Engineer: What is the target?

Analyst: The substrate-binding protein of an arginine ABC transporter from Legionella.

Engineer: And the site? Our binder is an 80-residue minibinder, and these are the sequences.

Target: MRKIILFLTVLLLSPLHAQTINIGILPYNPPFEMEADQKNHFFGFEIDIMMELCKRMQTDCHYIPLTFAEIFTKLLTNEIDLGLGSISITEQRRINYLFSLPYMKSTGQFITNIDSQIHGIDDIRNKRVGSVEGSLFKALVLEKFNDEVVIIEYPTLSEVFQALADGKIDIVITDGGAAKYWVVSNSHLFKLVGNEIPIGIGYGIMANKKHKELIETINKLLLDIEADGSYLKIYKRYFG

Starting binder: MIDVEELKERAEAARDELRSRIDDNDDDDDDDDLKLALQMAYMLVYLYLPRLGFEDVGSDFIDDFDEQLTTIEEALEALS

Computed backbone of the complex, before any changes:
């Protein structure tokens, strides 16, 4: 009797902790992710998707702010488990990384200063185009313009827009959702140039190749949040 | 010119068929490649639908969706 009571007491005192998942995110990539007024508190479309997934997995998810390039490097070294940051799924990236199913269609969009003489795509020739380092946008711009543009890469989206404001570049190429957010939030400062450009399959949650089981679980849960209407509710909060 | 309402109707039909095939293949462990392909096609169709209802979309987006949906429709017909 006393040994059975001791066993039950030890089991009741054992902590019930979910495994912690470390997630690399961009510190400022609205509307996808943004830091709240309180440090290390993040919100945005990708954060709400990931929070719903973590809730359903019963997992503690910790967000680590990184540059876009650092997310790729730190996934390979296992310093983080997952990466989020409007990361387009491509066959090249699948060589070294796993991806979830896509959770949003990926696009590119040109954006520049409101008073710029760049009015359409043809005006970009012989201009300085800014983009985030390690993004697909360098390759996209080279495919469209060859050597008729100068491409200048920056570690963060904030630095790209600062360079535009400082006159170090003439135009930015970035994700369509981010570009539209910048124009709406700064409507007297910026304008869009041309239409959205479809790029890749869509945005996916990126992982180290060791995380096959985690990605398979995420994929099942992504299908569940689509089917039960939770995805559409989150989507409408940011894009509706 | 692509009719956006017709495109939405095609997309909804494809989504429903893809969902049905995903559910039918849930117990079939012998064809993991087909299961993943169905899931990818389902997510692609579903991700375009909200964009058609909530945003001002350009012709490039509409043309891209029509092309991808046509490919999916042809693949579904071949599976029939």
């Amino acid at each position: 009797m006393r040994k059975i009571i001791l066993f039950l007491t030890v089991l009741l005192l054992s902590p019930l902790h979910a495994q912690t998942i470390n997630i690399g995110i961009l510190p400022y990539n609205p509307p996808f992710e943004m830091e709240a007024d309180q440090k290390n508190h993040f919100f945005g479309f990708e954060i709400d998707i990931m929070m719903e997934l973590c809730k359903r997995m019963q997992t503690d998810c910790h967000y680590i702010p990184l540059t876009f390039a650092e997310i790729f490097t730190k996934l390979l070294t296992n310093e983080i488990d997952l990466g989020l940051g409007s990361i387009s799924i491509t066959e090249q990236r699948r060589i070294n990384y796993l991806f979830s199913l896509p959770y949003m269609k990926s696009t590119g969009q040109f954006i520049t200063n409101i008073d710029s003489q760049i009015h359409g795509i043809d005006d970009i020739r012989n201009k300085r185009v800014g983009s985030v380092e390690g993004s697909l946008f360098k390759a996209l711009v080279l495919e469209k313009f060859n050597d008729e543009v100068v491409i200048i890469e920056y570690p963060t989206l904030s630095e790209v827009f600062q360079a535009l404001a400082d006159g170090k570049i003439d135009i930015v190429i970035t994700d369509g959702g981010a570009a539209k957010y910048w124009v709406v939030s700064n409507s007297h400062l910026f304008k869009l140039v041309g239409n959205e450009i479809p790029i890749g399959i869509g945005y996916g949650i990126m992982a180290n190749k060791k995380h096959k089981e985690l990605i398979e679980t995420i994929n099942k849960l992504l299908l569940d949040i689509e089917a039960d209407g939770s995805y559409l509710k989150i989507y409408k909060r940011y894009f509706g | 010119m692509i009719d956006v309402e017709e495109l939405k109707e095609r997309a909804e039909a494809a989504r429903d068929e893809l969902r049905s095939r995903i559910d039918d293949n849930d117990d079939d462990d012998d064809d993991d490649d087909l299961k993943l392909a169905l899931q990818m096609a389902y997510m692609l169709v579903y991700l375009y639908l909200p964009r058609l209802g909530f945003e001002d979309v350009g012709s490039d987006f509409i043309d891209d969706f029509d092309e991808q949906l046509t490919t999916i429709e042809e693949a579904l017909e071949a599976l029939s």

Analyst: The site combines a target loop, L101 to K105, with a helical surface that includes L223, E226, Y231 and Y235. The binder's second helix lies across both, and its third reaches target K105 through D64. All structures and outcomes here come from a prediction model, not from measurement.

Engineer: What does M40F do in the second helix?

Analyst: It is predicted to be harmless, with no real gain. Binder M40 rests on target L101, P102 and I201. The ring keeps L101 and P102 but trades I201 for R94, while binder P50 loses target L232. Either hydrophobic side chain seems to serve, and the parent, our best design so far, keeps methionine.

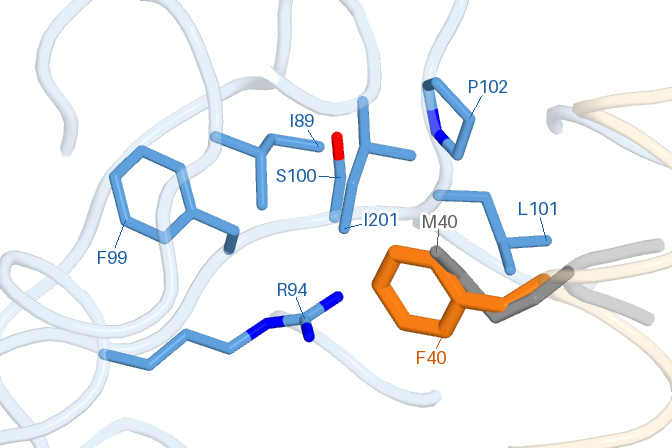
M40F near target R94, L101, P102 and I201, with the old side chain gray, the new one orange and target residues blue. Here and below, any dashes link polar atoms that lie close in one sampled model; the description keeps to bonds found in a majority of the models.

Engineer: How about R19Y, in the first helix?

Analyst: That mutant is less likely to bind, by the model. Binder R19 only grazes target L223 and A227, and with tyrosine there is no reliable pose. A rigid ring may suit this edge less than a flexible, charged chain, but such faint contacts don't establish a cause. R19 stays.

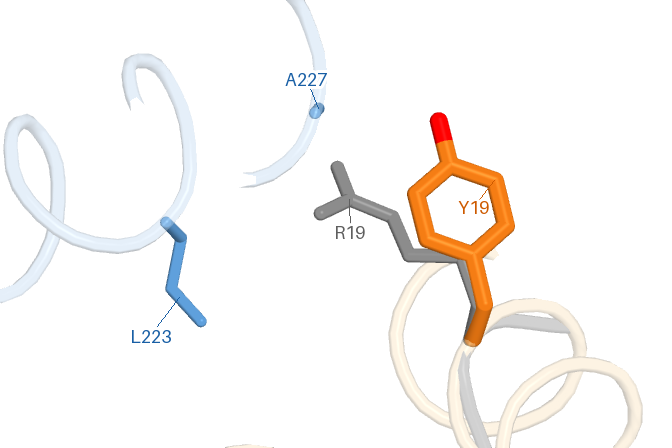
R19Y laid onto the parent's pose, beside target L223 and A227.

Engineer: And D60Y, in the third helix?

Analyst: The edit is predicted to be harmful and is dropped. Binder D60 just brushes target E196, and the mutant cannot be placed with confidence. Removing an acid near another acid might look useful, so the contacts leave this unexplained.

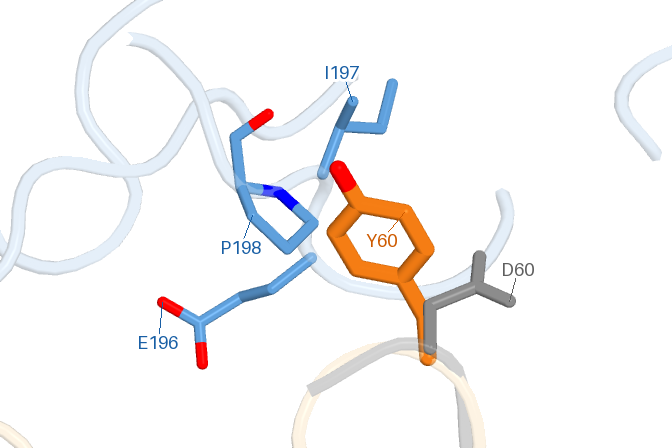
D60Y laid onto the parent's pose, near target E196, I197 and P198.

Engineer: What about F61Y, next door?

Analyst: By the model, binding is about as likely as before. Binder F61 lightly touches target K105, and tyrosine adds only a faint contact with P198. Its hydroxyl finds no hydrogen bond on the target, and the parent is unchanged.

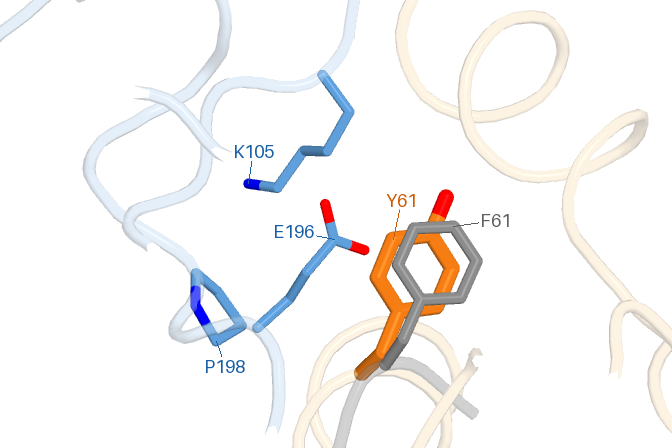
F61Y with target K105, E196 and P198.

Engineer: What happens with G53E, in the second helix?

Analyst: It is predicted to be very helpful, and this mutant becomes the parent. Neither glycine nor glutamate holds a steady contact with the target, but the pose shifts. Binder Y42 gains target L101 and L222, plus a hydrogen bond to the N219 backbone. Meanwhile binder Q39 leaves target L223, and M40 leaves L101 and P102. Glutamate favors a helix more than glycine does, so it may steady the helix that carries the interface, though that is an inference.

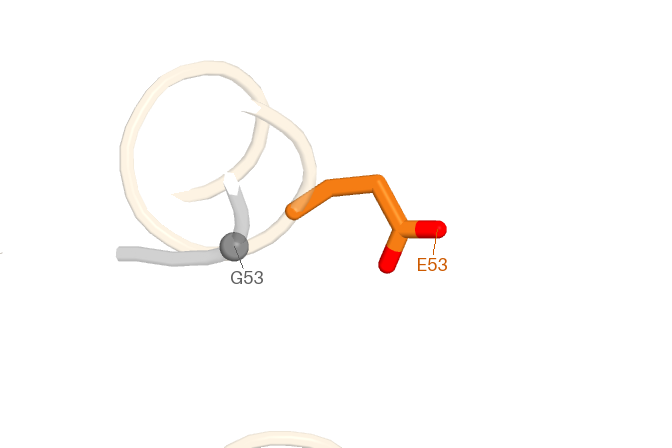
G53E, with no target residue close enough to draw.

Engineer: On that parent, what does Y46F do?

Analyst: It makes the design more likely to bind, by the model, and is carried forward. Binder Y46 sits against target P102, Y103, L222, E226 and Y231, and hydrogen-bonds to the L222 backbone. Phenylalanine gives up that bond and P102 but keeps the rest. This largely hydrophobic patch may prefer a plain ring, since a buried hydroxyl must repay the cost of shedding its water.

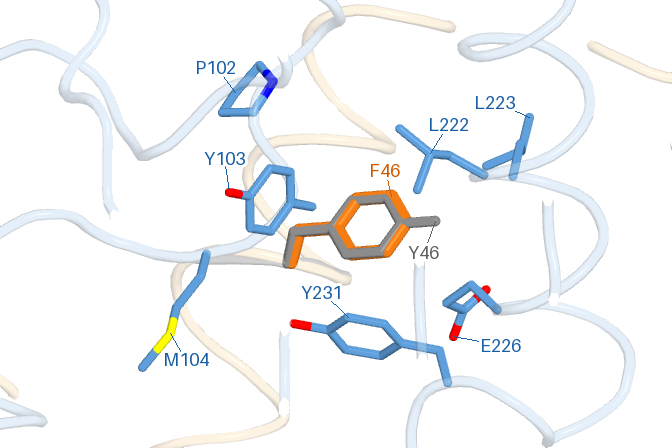
Y46F among target P102, Y103, L222, E226 and Y231.

Engineer: And L47V beside it?

Analyst: The prediction is that it is harmful, so leucine stays. Binder L47 lies on target P102, M104 and K105. Valine loses M104, although binder F61 gains K105. A shorter side chain probably covers the loop less well, and valine's branching near the backbone is less suited to a helix.

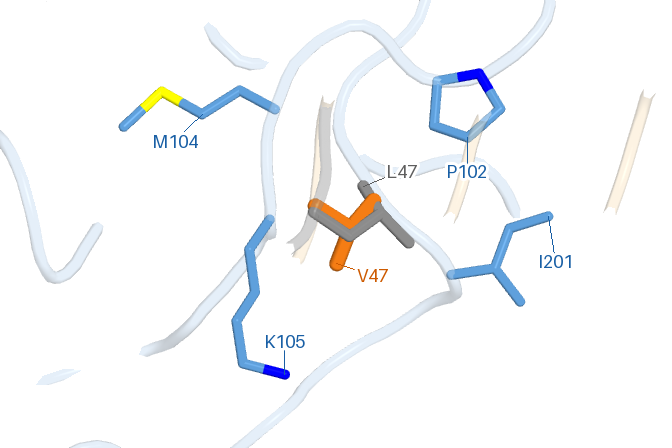
L47V against target P102, M104 and K105.

Engineer: What comes of R51P, further along that helix?

Analyst: This edit is predicted to be helpful and joins the parent. Binder R51 leans on target K105 and forms a salt bridge with E196, but also sits near the like charge of K180. Proline gives all that up and only skims Y235.

The pose shifts again. Binder R15 gains a salt bridge with target E226 and Q39 gains L101, while D32 comes near the like-charged E216. Binder Y42 loses target L101 and its N219 bond, and V45 loses E226. Relief from repulsion may contribute, as may a backbone reshaped by proline, but this mutant cannot separate the two.

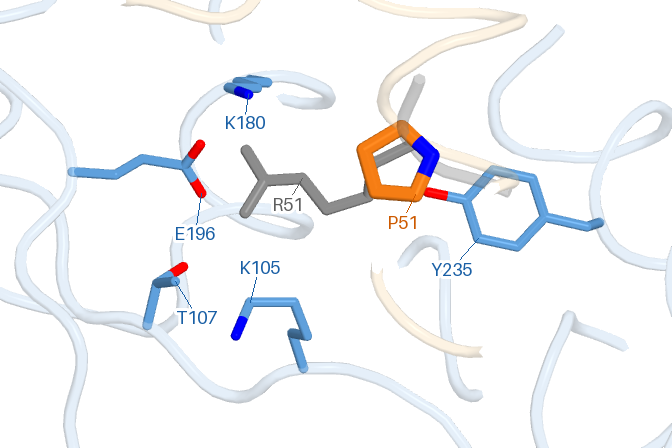
R51P with target K105, K180, E196 and Y235.

Engineer: What does D60E do?

Analyst: It is predicted to be neutral and isn't kept. Binder D60 has no steady partner in this pose. Glutamate just reaches target N195, and binder P51 settles onto Y235. Position 60 thus accepts either acid, whereas tyrosine fares worse in an earlier parent, for reasons the contacts don't show.

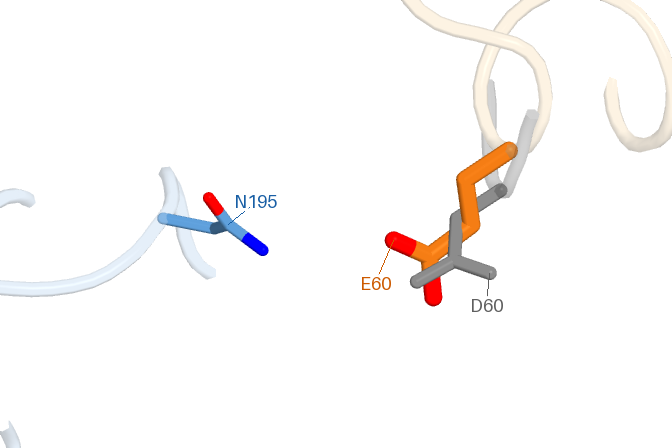
D60E near target N195.

Engineer: How does L47V fare in the present parent?

Analyst: Again the mutant is less likely to bind, by the model. Binder L47 now spans target P102, Y103, M104 and K105. Valine loses P102 this time, and binder L44 picking it up doesn't compensate. In both poses valine covers less of the loop, which suggests that leucine's reach matters. L47 remains.

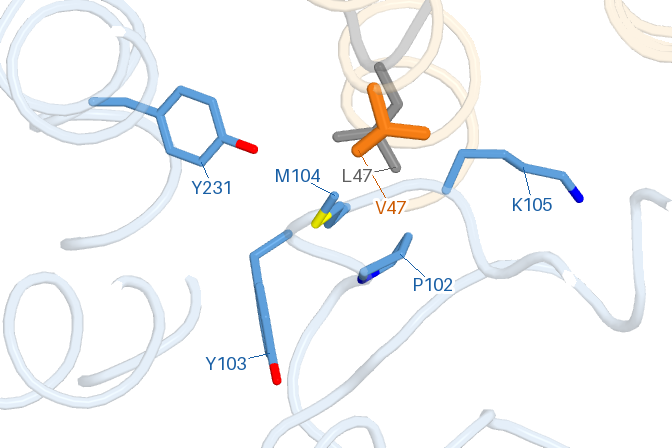
L47V along target P102, Y103, M104 and K105.

Engineer: And F54T, at the end of the second helix?

Analyst: It is predicted to be harmful, and the parent keeps its ring. Binder F54 rests against target Y235, K236 and G240. Threonine touches the same residues, but presumably buries less hydrophobic surface. Binder E55 also loses its salt bridge with target K180. New contacts from binder P50 to target Y231 and P51 to Y235 don't make up the difference.

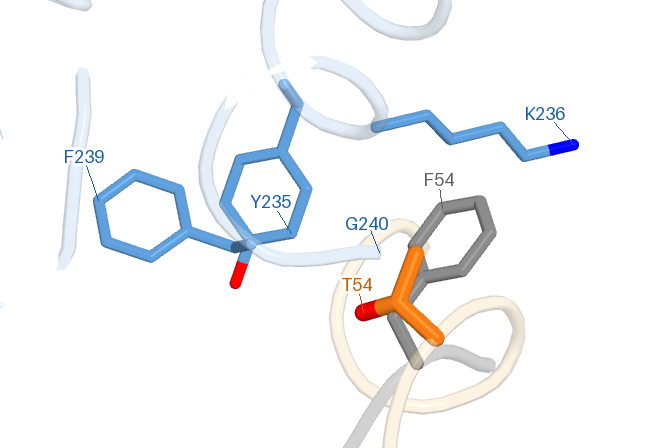
F54T beside target Y235, K236, F239 and G240.

Engineer: What is the effect of Y48K?

Analyst: By the model, this mutant is far less likely to bind, so it is set aside. Binder Y48 both lies against target K105 and hydrogen-bonds to it, whereas lysine makes no steady contact. Binder L47 also loses K105, though P51 gains it, and D32 moves away from target E216. The likely cause is replacing a good partner for K105 with a charge that repels it.

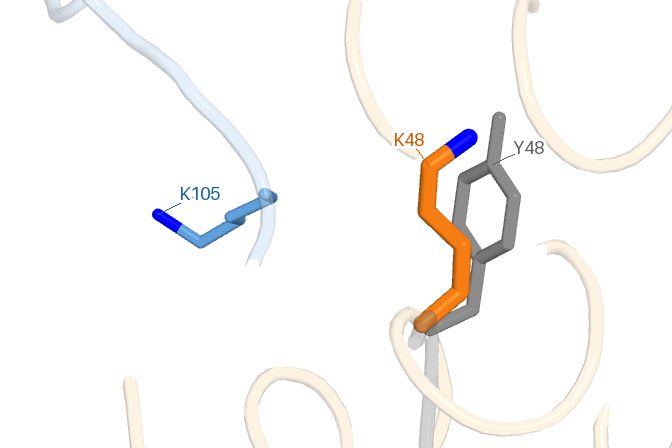
Y48K near target K105.

Engineer: What about Q39K, earlier in the same helix?

Analyst: That one is predicted to be harmless, without improving on the parent. Lysine touches target L101 and L223 just as glutamine does, probably through its hydrocarbon stem. Binder P51 gains target Y235, L47 loses K105, and D32 leaves E216. Q39 is retained.

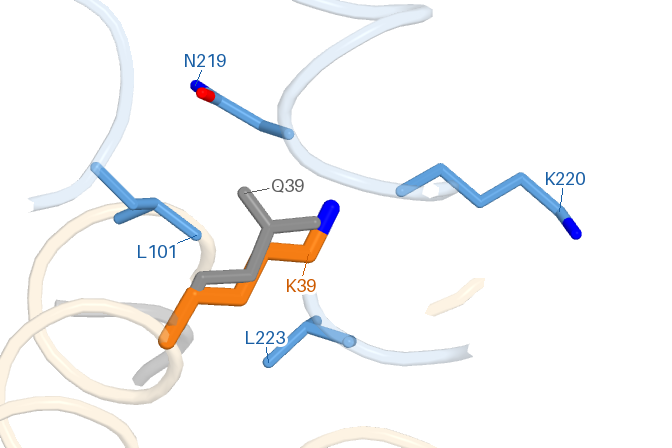
Q39K with target L101, N219, K220 and L223.

Engineer: And D28G, in the loop after the first helix?

Analyst: The model makes binding neither more nor less likely. Neither residue has a steady contact with the target, which fits a tolerant linker position. The parent stands.

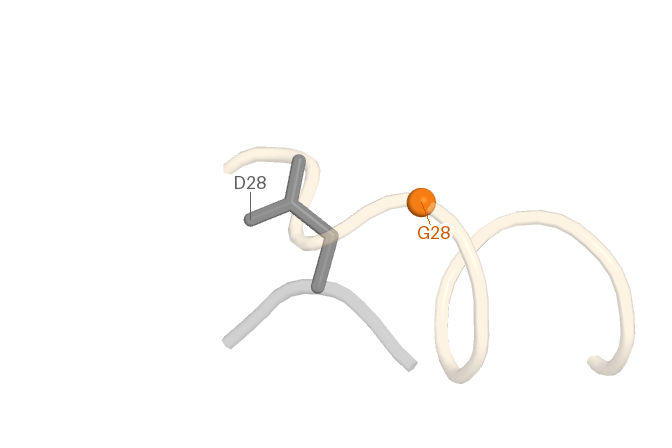
D28G with the parent laid onto the mutant's pose and no target residue close enough to draw.

Engineer: What does N25A do, in the first helix?

Analyst: It is predicted to make little difference and isn't adopted. Neither asparagine nor alanine engages the target steadily. Binder D32 is no longer near target E216, but easing that repulsion brings no evident benefit.

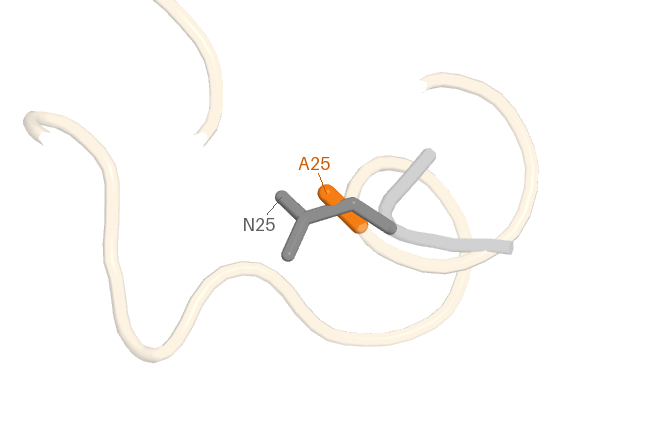
N25A, with no target residue near enough to show.

Engineer: Which design is best overall?

Analyst: The one carrying Y46F/R51P/G53E. It has a confidently predicted interface and is far more likely to bind than the start, by the model.

Final binder: MIDVEELKERAEAARDELRSRIDDNDDDDDDDDLKLALQMAYMLVFLYLPPLEFEDVGSDFIDDFDEQLTTIEEALEALS

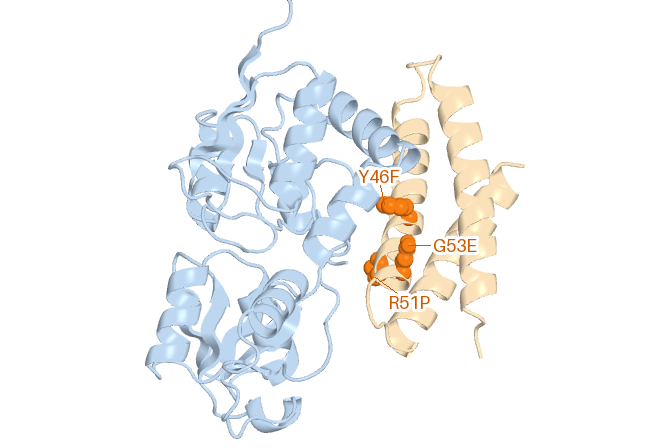
The whole final complex, with the target pale blue, the binder pale orange and side chains that differ from the start as orange spheres.

Engineer: So what does this target want from a binder?

Analyst: The predictions favor a helix with a hydrophobic face across the target's loop and neighboring helices. On the binder, that means phenylalanine at 46 against target Y231, leucine at 47 along P102 to K105, and an aromatic ring at 54 against Y235. Binder M40, Y42, M43 and P50 complete the face. Target K105 is met by binder Y48, supported by F61 and the acid D64.

Around that core, binder R15, R19, D32 and E55 form salt bridges with target E226, D224, K212 and K180, respectively. Glutamate at binder position 53 and proline at 51 are favored despite little direct contact, perhaps because of how they set the helix.

The predictions argue against shrinking binder residues 47 or 54, placing tyrosine at 19 or 60 and, most strongly, putting lysine at 48, opposite target K105.